Mutating a nanobody against a Lactobacillus Trp repressor-binding protein

The starting design is a nanobody that meets its target, a Trp repressor-binding protein from Lactobacillus, with all three CDR loops and part of its framework. All structures and binding changes here are computed by a model that predicts each variant's interface, and none is measured.

Target sequence: MKKLIAHYSWSGTTKKAAQKLAKKEGADLLEITVPGHVYELGMRQVADLAISQLDNNEYPVIAHDQVPLVSYDQIIVAAPVWSGEPAVPAYSFLNANFPGFYNSMSKKPTITAFFEV

Starting nanobody: QVQLVESGGGLVQAGGSLRLSCAASGFTFSTNAMGWYRQAPGKQRELVAAIMAGGIADYADFVKGRFTISRGNAKNTVYLQMNSLSVEDTAVYYCATQLIRLSRGKPTIYWGQGTQVTVSS

Co-folded model of the target and the binder:
């Protein structure tokens, strides 16, 4: 079973958790970053921004290495929780790569979301 | 406020070509996958092609290399180049996108109004 952990980390906590999980599961790692310092704010401001972004369909641009995502059997999306939701960059990743209307055309990995504060 | 507007459909002879366009607004286009569906009379709507935000495309088996999906992020537009058309390609073609919000259960799929493609023999 070929596994990938795609992770976004705001404070570094999720990155450390993703590294531990990758070692435990024998998974590859894919770091998701946000260019332009969008979330270099305090916790309260990030939470408020995240609510606004989700409510207005305004997802941040993200960056990650280009890997053959369809080659994995399972992809774990790891991110902190902001305002009861996954951090918004996790949604950018999901919307960019895994539309639900796409899953019937080709082999698709199972997507498992794992969120850590 | 998500809005998808298709254009470029029409009548074409078998073996001919058409290029469809879909103008998108009301969401961050550059971070979203886009898709083309079609629906012929009496049939279910079926996925034709999808393009990821990063540009990777995938196609239904019936396309057999005849169609190409592409995107212009600067113009918030997704395209479908259709070559070697046959009568079986006659359908209404729809642009689609999906926005995921886990707290709201199933993702919402947004559809355009559709553009008619008619292939004459």
């Amino acid at each position: 079973m070929k596994k990938l952990i795609a992770h976004y980390s705001w404070s570094g906590t999720t990155k450390k958790a993703a590294q531990k999980l990758a070692k435990k599961e024998g998974a590859d790692l894919l770091e998701i970053t946000v260019p332009g310092h969008v979330y270099e704010l305090g916790m309260r401001q990030v939470a408020d921004l995240a609510i606004s972004q989700l409510d207005n369909n305004e997802y941040p641009v993200i960056a990650h290495d280009q890997v053959p995502l369809v080659s994995y059997d399972q992809i774990i999306v790891a991110a902190p929780v902001w305002s009861g939701e996954p951090a918004v960059p996790a949604y950018s990743f999901l919307n960019a790569n895994f539309p639900g209307f796409y899953n019937s055309m080709s082999k698709k990995p199972t997507i498992t979301a794992f969120f850590e504060v | 406020q998500v809005q998808l507007v298709e254009s470029g459909g029409g009548l074409v002879q078998a073996g001919g070509s058409l290029r469809l366009s879909c103008a998108a607004s009301g969401f961050t286009f550059s971070t979203n996958a886009m898709g083309w569906y079609r629906q012929a009379p009496g049939k279910q709507r079926e996925l034709v092609a999808a393009i990821m935000a990063g540009g990777i495309a995938d196609y239904a088996d019936f396309v057999k290399g005849r169609f190409t999906i592409s995107r212009g992020n600067a113009k918030n537009t997704v395209y479908l180049q259709m070559n070697s058309l046959s009568v079986e390609d006659t359908a209404v073609y729809y642009c689609a996108t999906q926005l995921i919000r886990l707290s709201r259960g199933k993702p919402t799929i947004y559809w355009g109004q559709g553009t008619q493609v008619t292939v004459s023999s």

Numbering runs sequentially along each chain, without an antibody scheme. CDR1 lies against target N57, Y59, V61 and N95, while CDR2 and the framework cover the stretch from target A96 to S106. CDR3 rests on a helix at target Y91 and L94, and its R101 forms salt bridges with target D55 and E85. This design is the first baseline, and every mutation is in the binder.

1. What happens with S to R at position 30 and A to P at position 33? Prediction: This CDR1 pair weakens binding greatly. Binder S30 grazes target V61, and binder A33 shares a backbone hydrogen bond with target N95. The variant has no reliable pose, so its contacts offer no explanation.

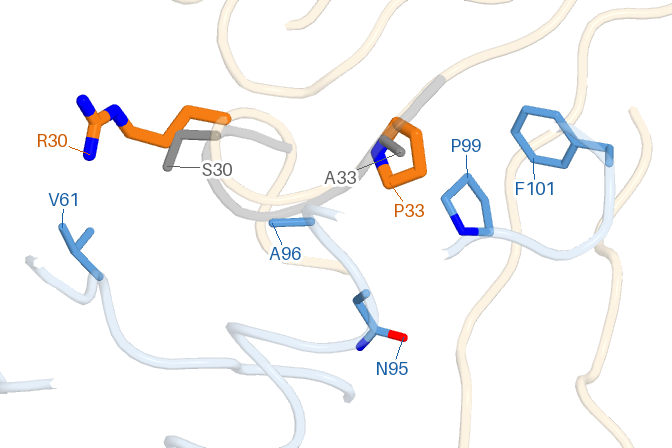
Positions 30 (S to R) and 33 (A to P), with old side chains gray, new ones orange, and target residues including V61 and N95 blue. Throughout, dashed lines are the polar contacts of just the one model drawn; only those that persist from model to model count as bonds in the text.

2. What about L to E at position 99 and R to D at position 101? Prediction: Binding is much weaker. These CDR3 residues originally touch target N57 and Y59 and pair with target D55 and E85, respectively. The variant cannot be placed confidently, plausibly because its new acids repel that acidic patch.

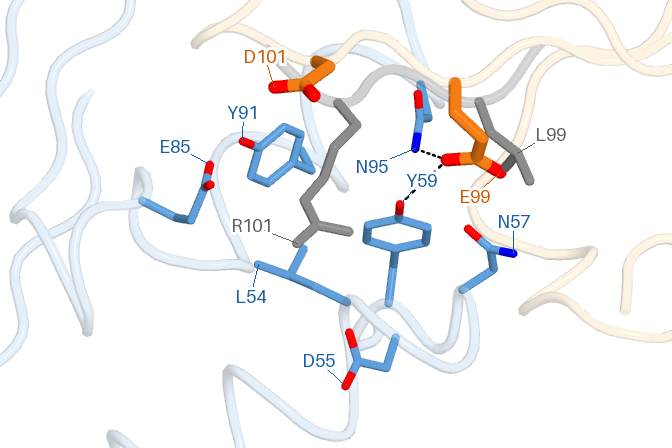
Positions 99 (L to E) and 101 (R to D), with target D55, N57 and E85.

3. What follows from M to S at position 52 and L to R at position 99? Prediction: The pair strengthens binding and becomes the baseline. In CDR2, serine gives up methionine's contact with target Y102 but hydrogen bonds to the target A96 backbone. In CDR3, arginine leaves target Y59 and bonds to the target D55 backbone. Either new bond could contribute.

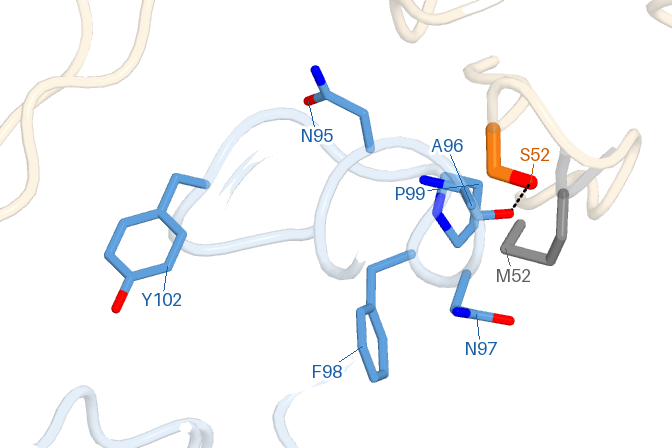
M to S at position 52, with target A96, P99 and Y102.

4. What does A to P at position 33 do alone? Prediction: Binding is essentially unchanged, and the baseline stays. Proline rests against target N95, which alanine now only brushes, while binder S52 loses contact with target P99.

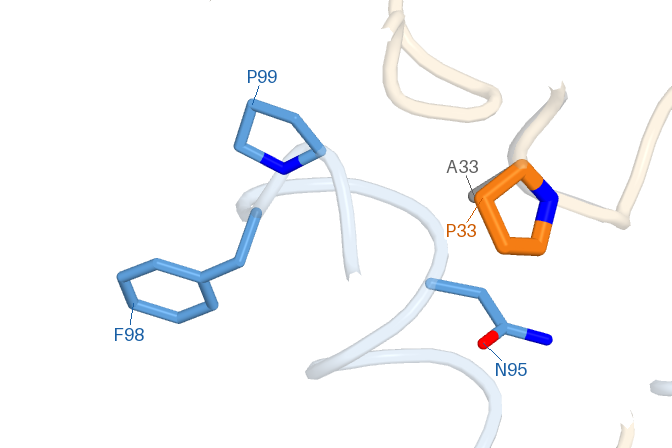
A to P at position 33, with target N95, F98 and P99.

5. How does S to N at position 52 fare? Prediction: It weakens binding sharply. Serine's bond to target A96 and its packing along target N97 to P99 give way to a backbone bond with target Y102. The larger amide may not fit where the hydroxyl sits.

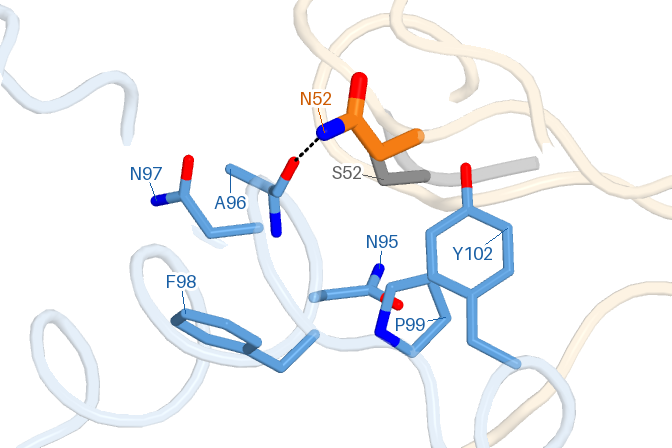
S to N at position 52, with target A96, N97 and Y102.

6. And S to T at position 52? Prediction: Binding weakens. Threonine keeps a hydroxyl, yet it loses the bond to target A96 and lies against target Y102 as the pose shifts. Its extra methyl group may crowd the site.

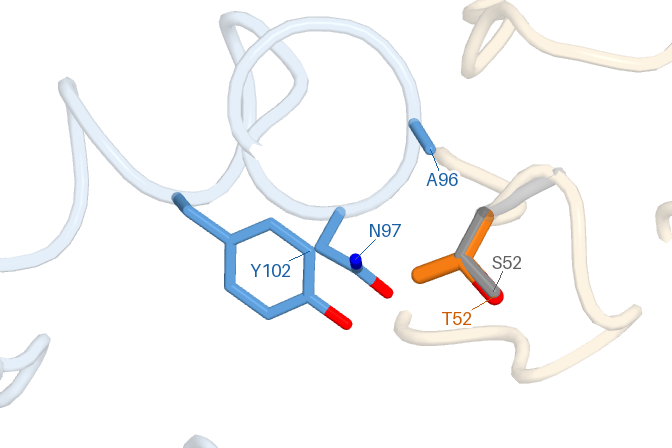
S to T at position 52, with target A96, N97 and Y102, the old binder laid onto the new pose.

7. What comes of S to G at position 52 and D to T at position 58? Prediction: Together they weaken binding. Glycine has no hydroxyl to offer target A96, and threonine loses aspartate's packing against target P99 and M105. Either CDR2 loss could be responsible.

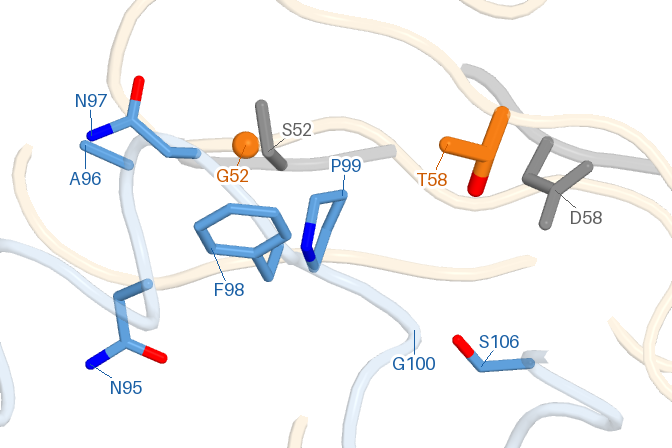
Positions 52 (S to G) and 58 (D to T), with target A96, P99 and G100.

8. What does S to R at position 30 do alone? Prediction: It strengthens binding and joins the baseline. Serine has no consistent contact here and arginine only skims target V61, so the contacts do not explain the gain.

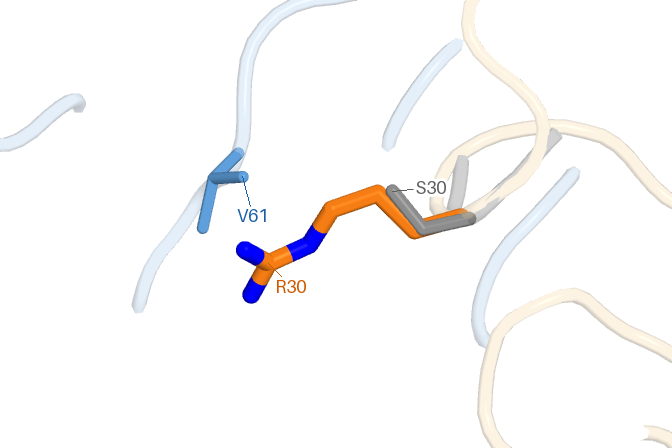
S to R at position 30, with target V61.

9. What about T to F at position 31 and R to I at position 101? Prediction: Binding is far weaker. No dependable pose emerges. Phenylalanine lacks the hydroxyl that bonds to the target Y59 backbone, and isoleucine cannot form salt bridges with target D55 and E85, so both are plausible causes.

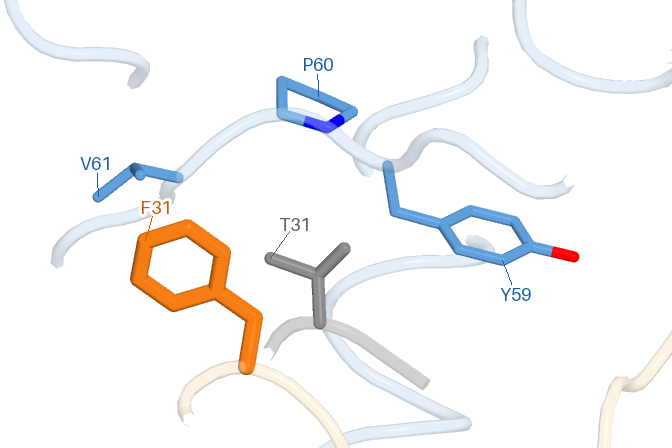
T to F at position 31, with target Y59, P60 and V61.

10. How do T to A at position 31 and I to S at position 109 fare? Prediction: They weaken binding greatly. Alanine still touches target Y59 but loses the hydrogen bond to it and the contact with target V61. In CDR3, serine loses isoleucine's hydrophobic contact with target F101. The two effects cannot be separated.

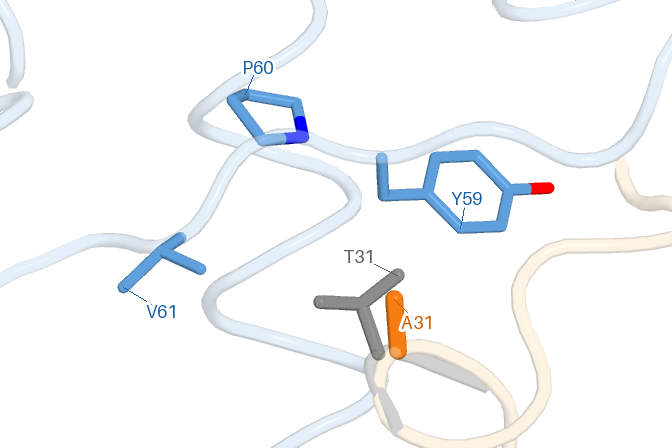
T to A at position 31, with target Y59, P60 and V61.

11. What happens with D to G at position 58 and A to L at position 96? Prediction: Binding falls steeply. Glycine removes a side chain that meets target P99, M105 and S106. Leucine adds bulk where binder A96, in CDR3, already touches target F101. With the variant's placement uncertain, lost contacts and crowding are only possible explanations.

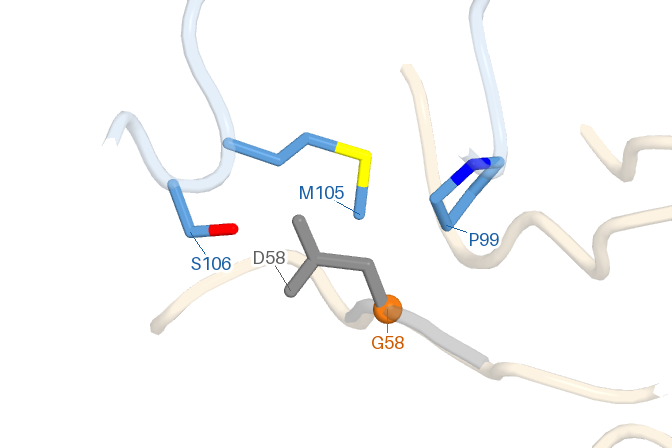
D to G at position 58, with target P99, M105 and S106, the variant laid onto the earlier pose.

12. What does Q to K at position 98 do? Prediction: Binding stays about level, so glutamine remains. This CDR3 position keeps its backbone bond to target N57, while its side-chain contacts move from target F101 to Y102, apparently an even trade.

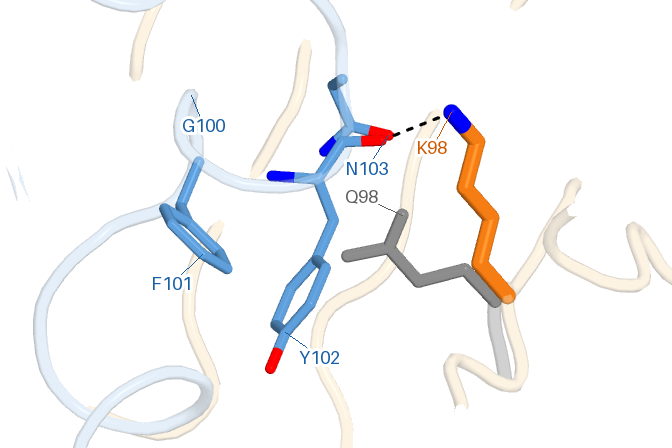
Q to K at position 98, with target F101 and Y102.

13. What follows from A to N at position 53 and R to M at position 99? Prediction: The pair weakens binding severely. The model finds no convincing arrangement. Binder A53 shares a backbone bond with target N95, which a larger residue might disturb, and methionine lacks arginine's charge and its hydrogen bond to target D55.

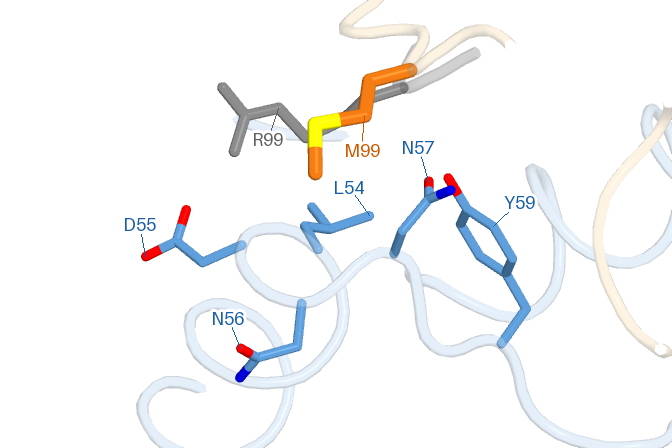
R to M at position 99, with target D55 and N57.

14. What about N to H at position 32 and R to D at position 101? Prediction: Binding is much weaker. Histidine stays against target N57 and Y59 but loses asparagine's hydrogen bonds to N57. Aspartate loses the salt bridges to target D55 and E85, which probably repel it, and merely grazes target Y91.

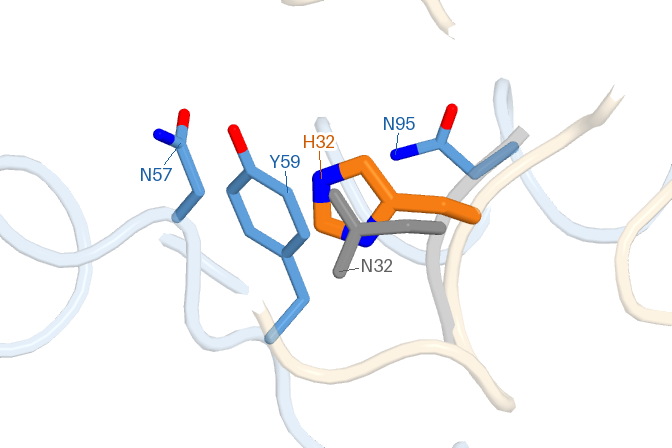
N to H at position 32, with target N57, Y59 and N95.

15. How do I to D at position 51 and I to V at position 100 fare? Prediction: They weaken binding greatly. No trustworthy pose results. Binder I51 only brushes target P99, so a charge there may instead unsettle the nanobody's own core. Valine shortens the side chain resting on target Y91.

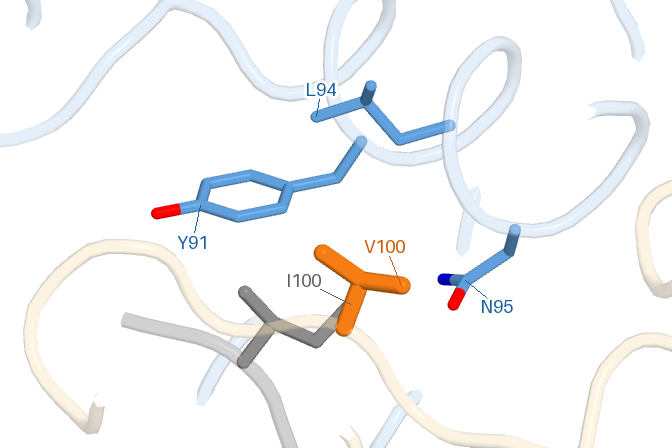
I to V at position 100, with target Y91, L94 and N95.

16. What comes of A to P at position 33 and Q to P at position 98? Prediction: Binding strengthens, and both prolines enter the baseline. Binder P33 replaces alanine's faint contacts with packing against target N95 and Y102. Binder P98 trades glutamine's contacts with target F101 for packing on Y102, keeping the backbone bond to target N57, and binder R99 gains a salt bridge with target D55. Proline rings often sit well against aromatic rings. Since P33 alone makes little difference on an earlier baseline, the gain may come from P98 or the combination.

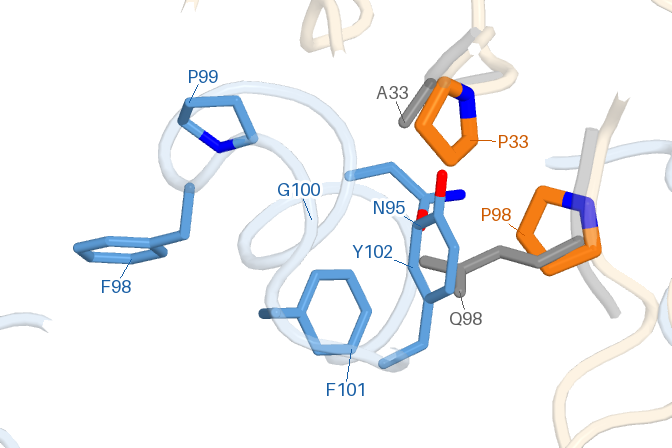
Positions 33 (A to P) and 98 (Q to P), with target N95, F101 and Y102.

17. What happens with T to V at position 31 and S to M at position 52? Prediction: Binding weakens sharply. The variant cannot be positioned with confidence. Each mutation removes a hydroxyl that bonds to the target backbone, at Y59 and A96 respectively, which may explain the loss.

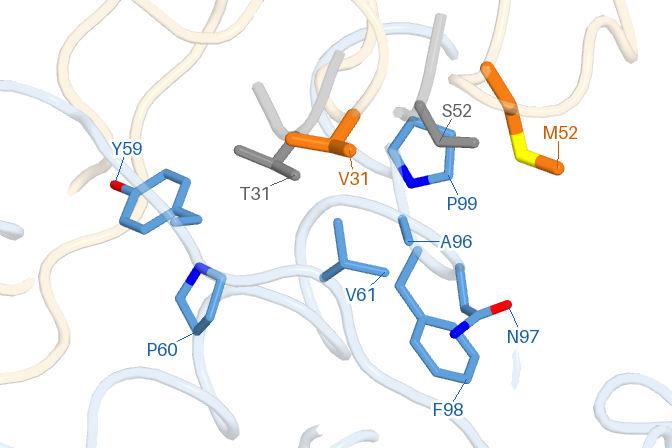
Positions 31 (T to V) and 52 (S to M), with target Y59, V61 and A96.

18. What about N to R at position 32 and S to D at position 52? Prediction: Binding is far weaker. Compact, neutral residues that bond to target N57 and A96 become charged, and no reliable pose is found. Arginine may be too long, and aspartate cannot donate a hydrogen bond as serine can.

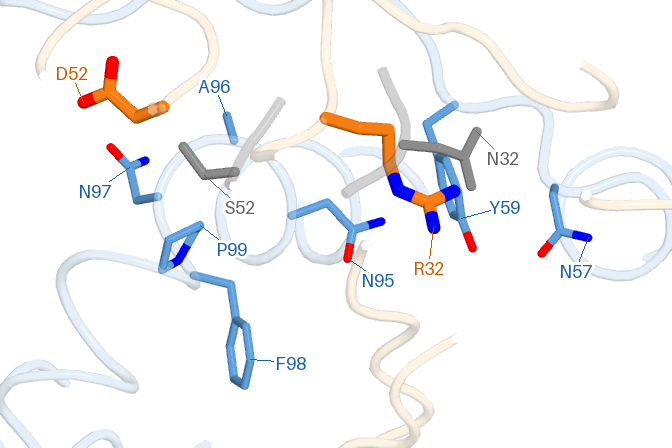
Positions 32 (N to R) and 52 (S to D), with target N57, Y59 and A96.

The best design overall comes from trial 16 and carries R30, P33, S52, P98 and R99. It is predicted to bind far more strongly than the starting design, with a confidently modelled interface.

Final nanobody: QVQLVESGGGLVQAGGSLRLSCAASGFTFRTNPMGWYRQAPGKQRELVAAISAGGIADYADFVKGRFTISRGNAKNTVYLQMNSLSVEDTAVYYCATPRIRLSRGKPTIYWGQGTQVTVSS

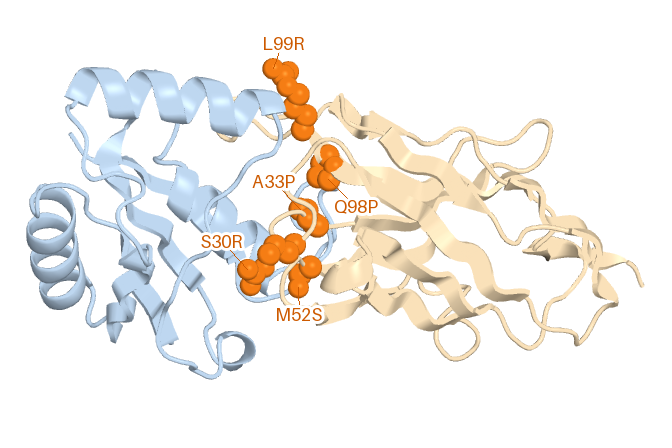
The whole final complex, with the target pale blue, the binder pale orange, and side chains that differ from the start as orange spheres.

Against this target, the predictions favor compact polar side chains that reach its backbone: binder T31 to target Y59, binder N32 to target N57, and binder S52 to target A96. The evidence is clearest at position 52, where even threonine does worse. They also favor arginine at binder position 30, for reasons that remain unclear.

In CDR3, the favored design sets R99 and R101 toward the acidic patch at target D55 and E85. Hydrophobic binder I100 and L102 cover target Y91, and the prolines at binder positions 33 and 98 meet target Y102.

The predictions argue against enlarging binder S52. With less certainty, because these mutations come in pairs, they also argue against removing the hydroxyl at binder position 31, replacing binder N32 or D58, and exchanging the arginines at positions 99 and 101 for neutral or acidic residues.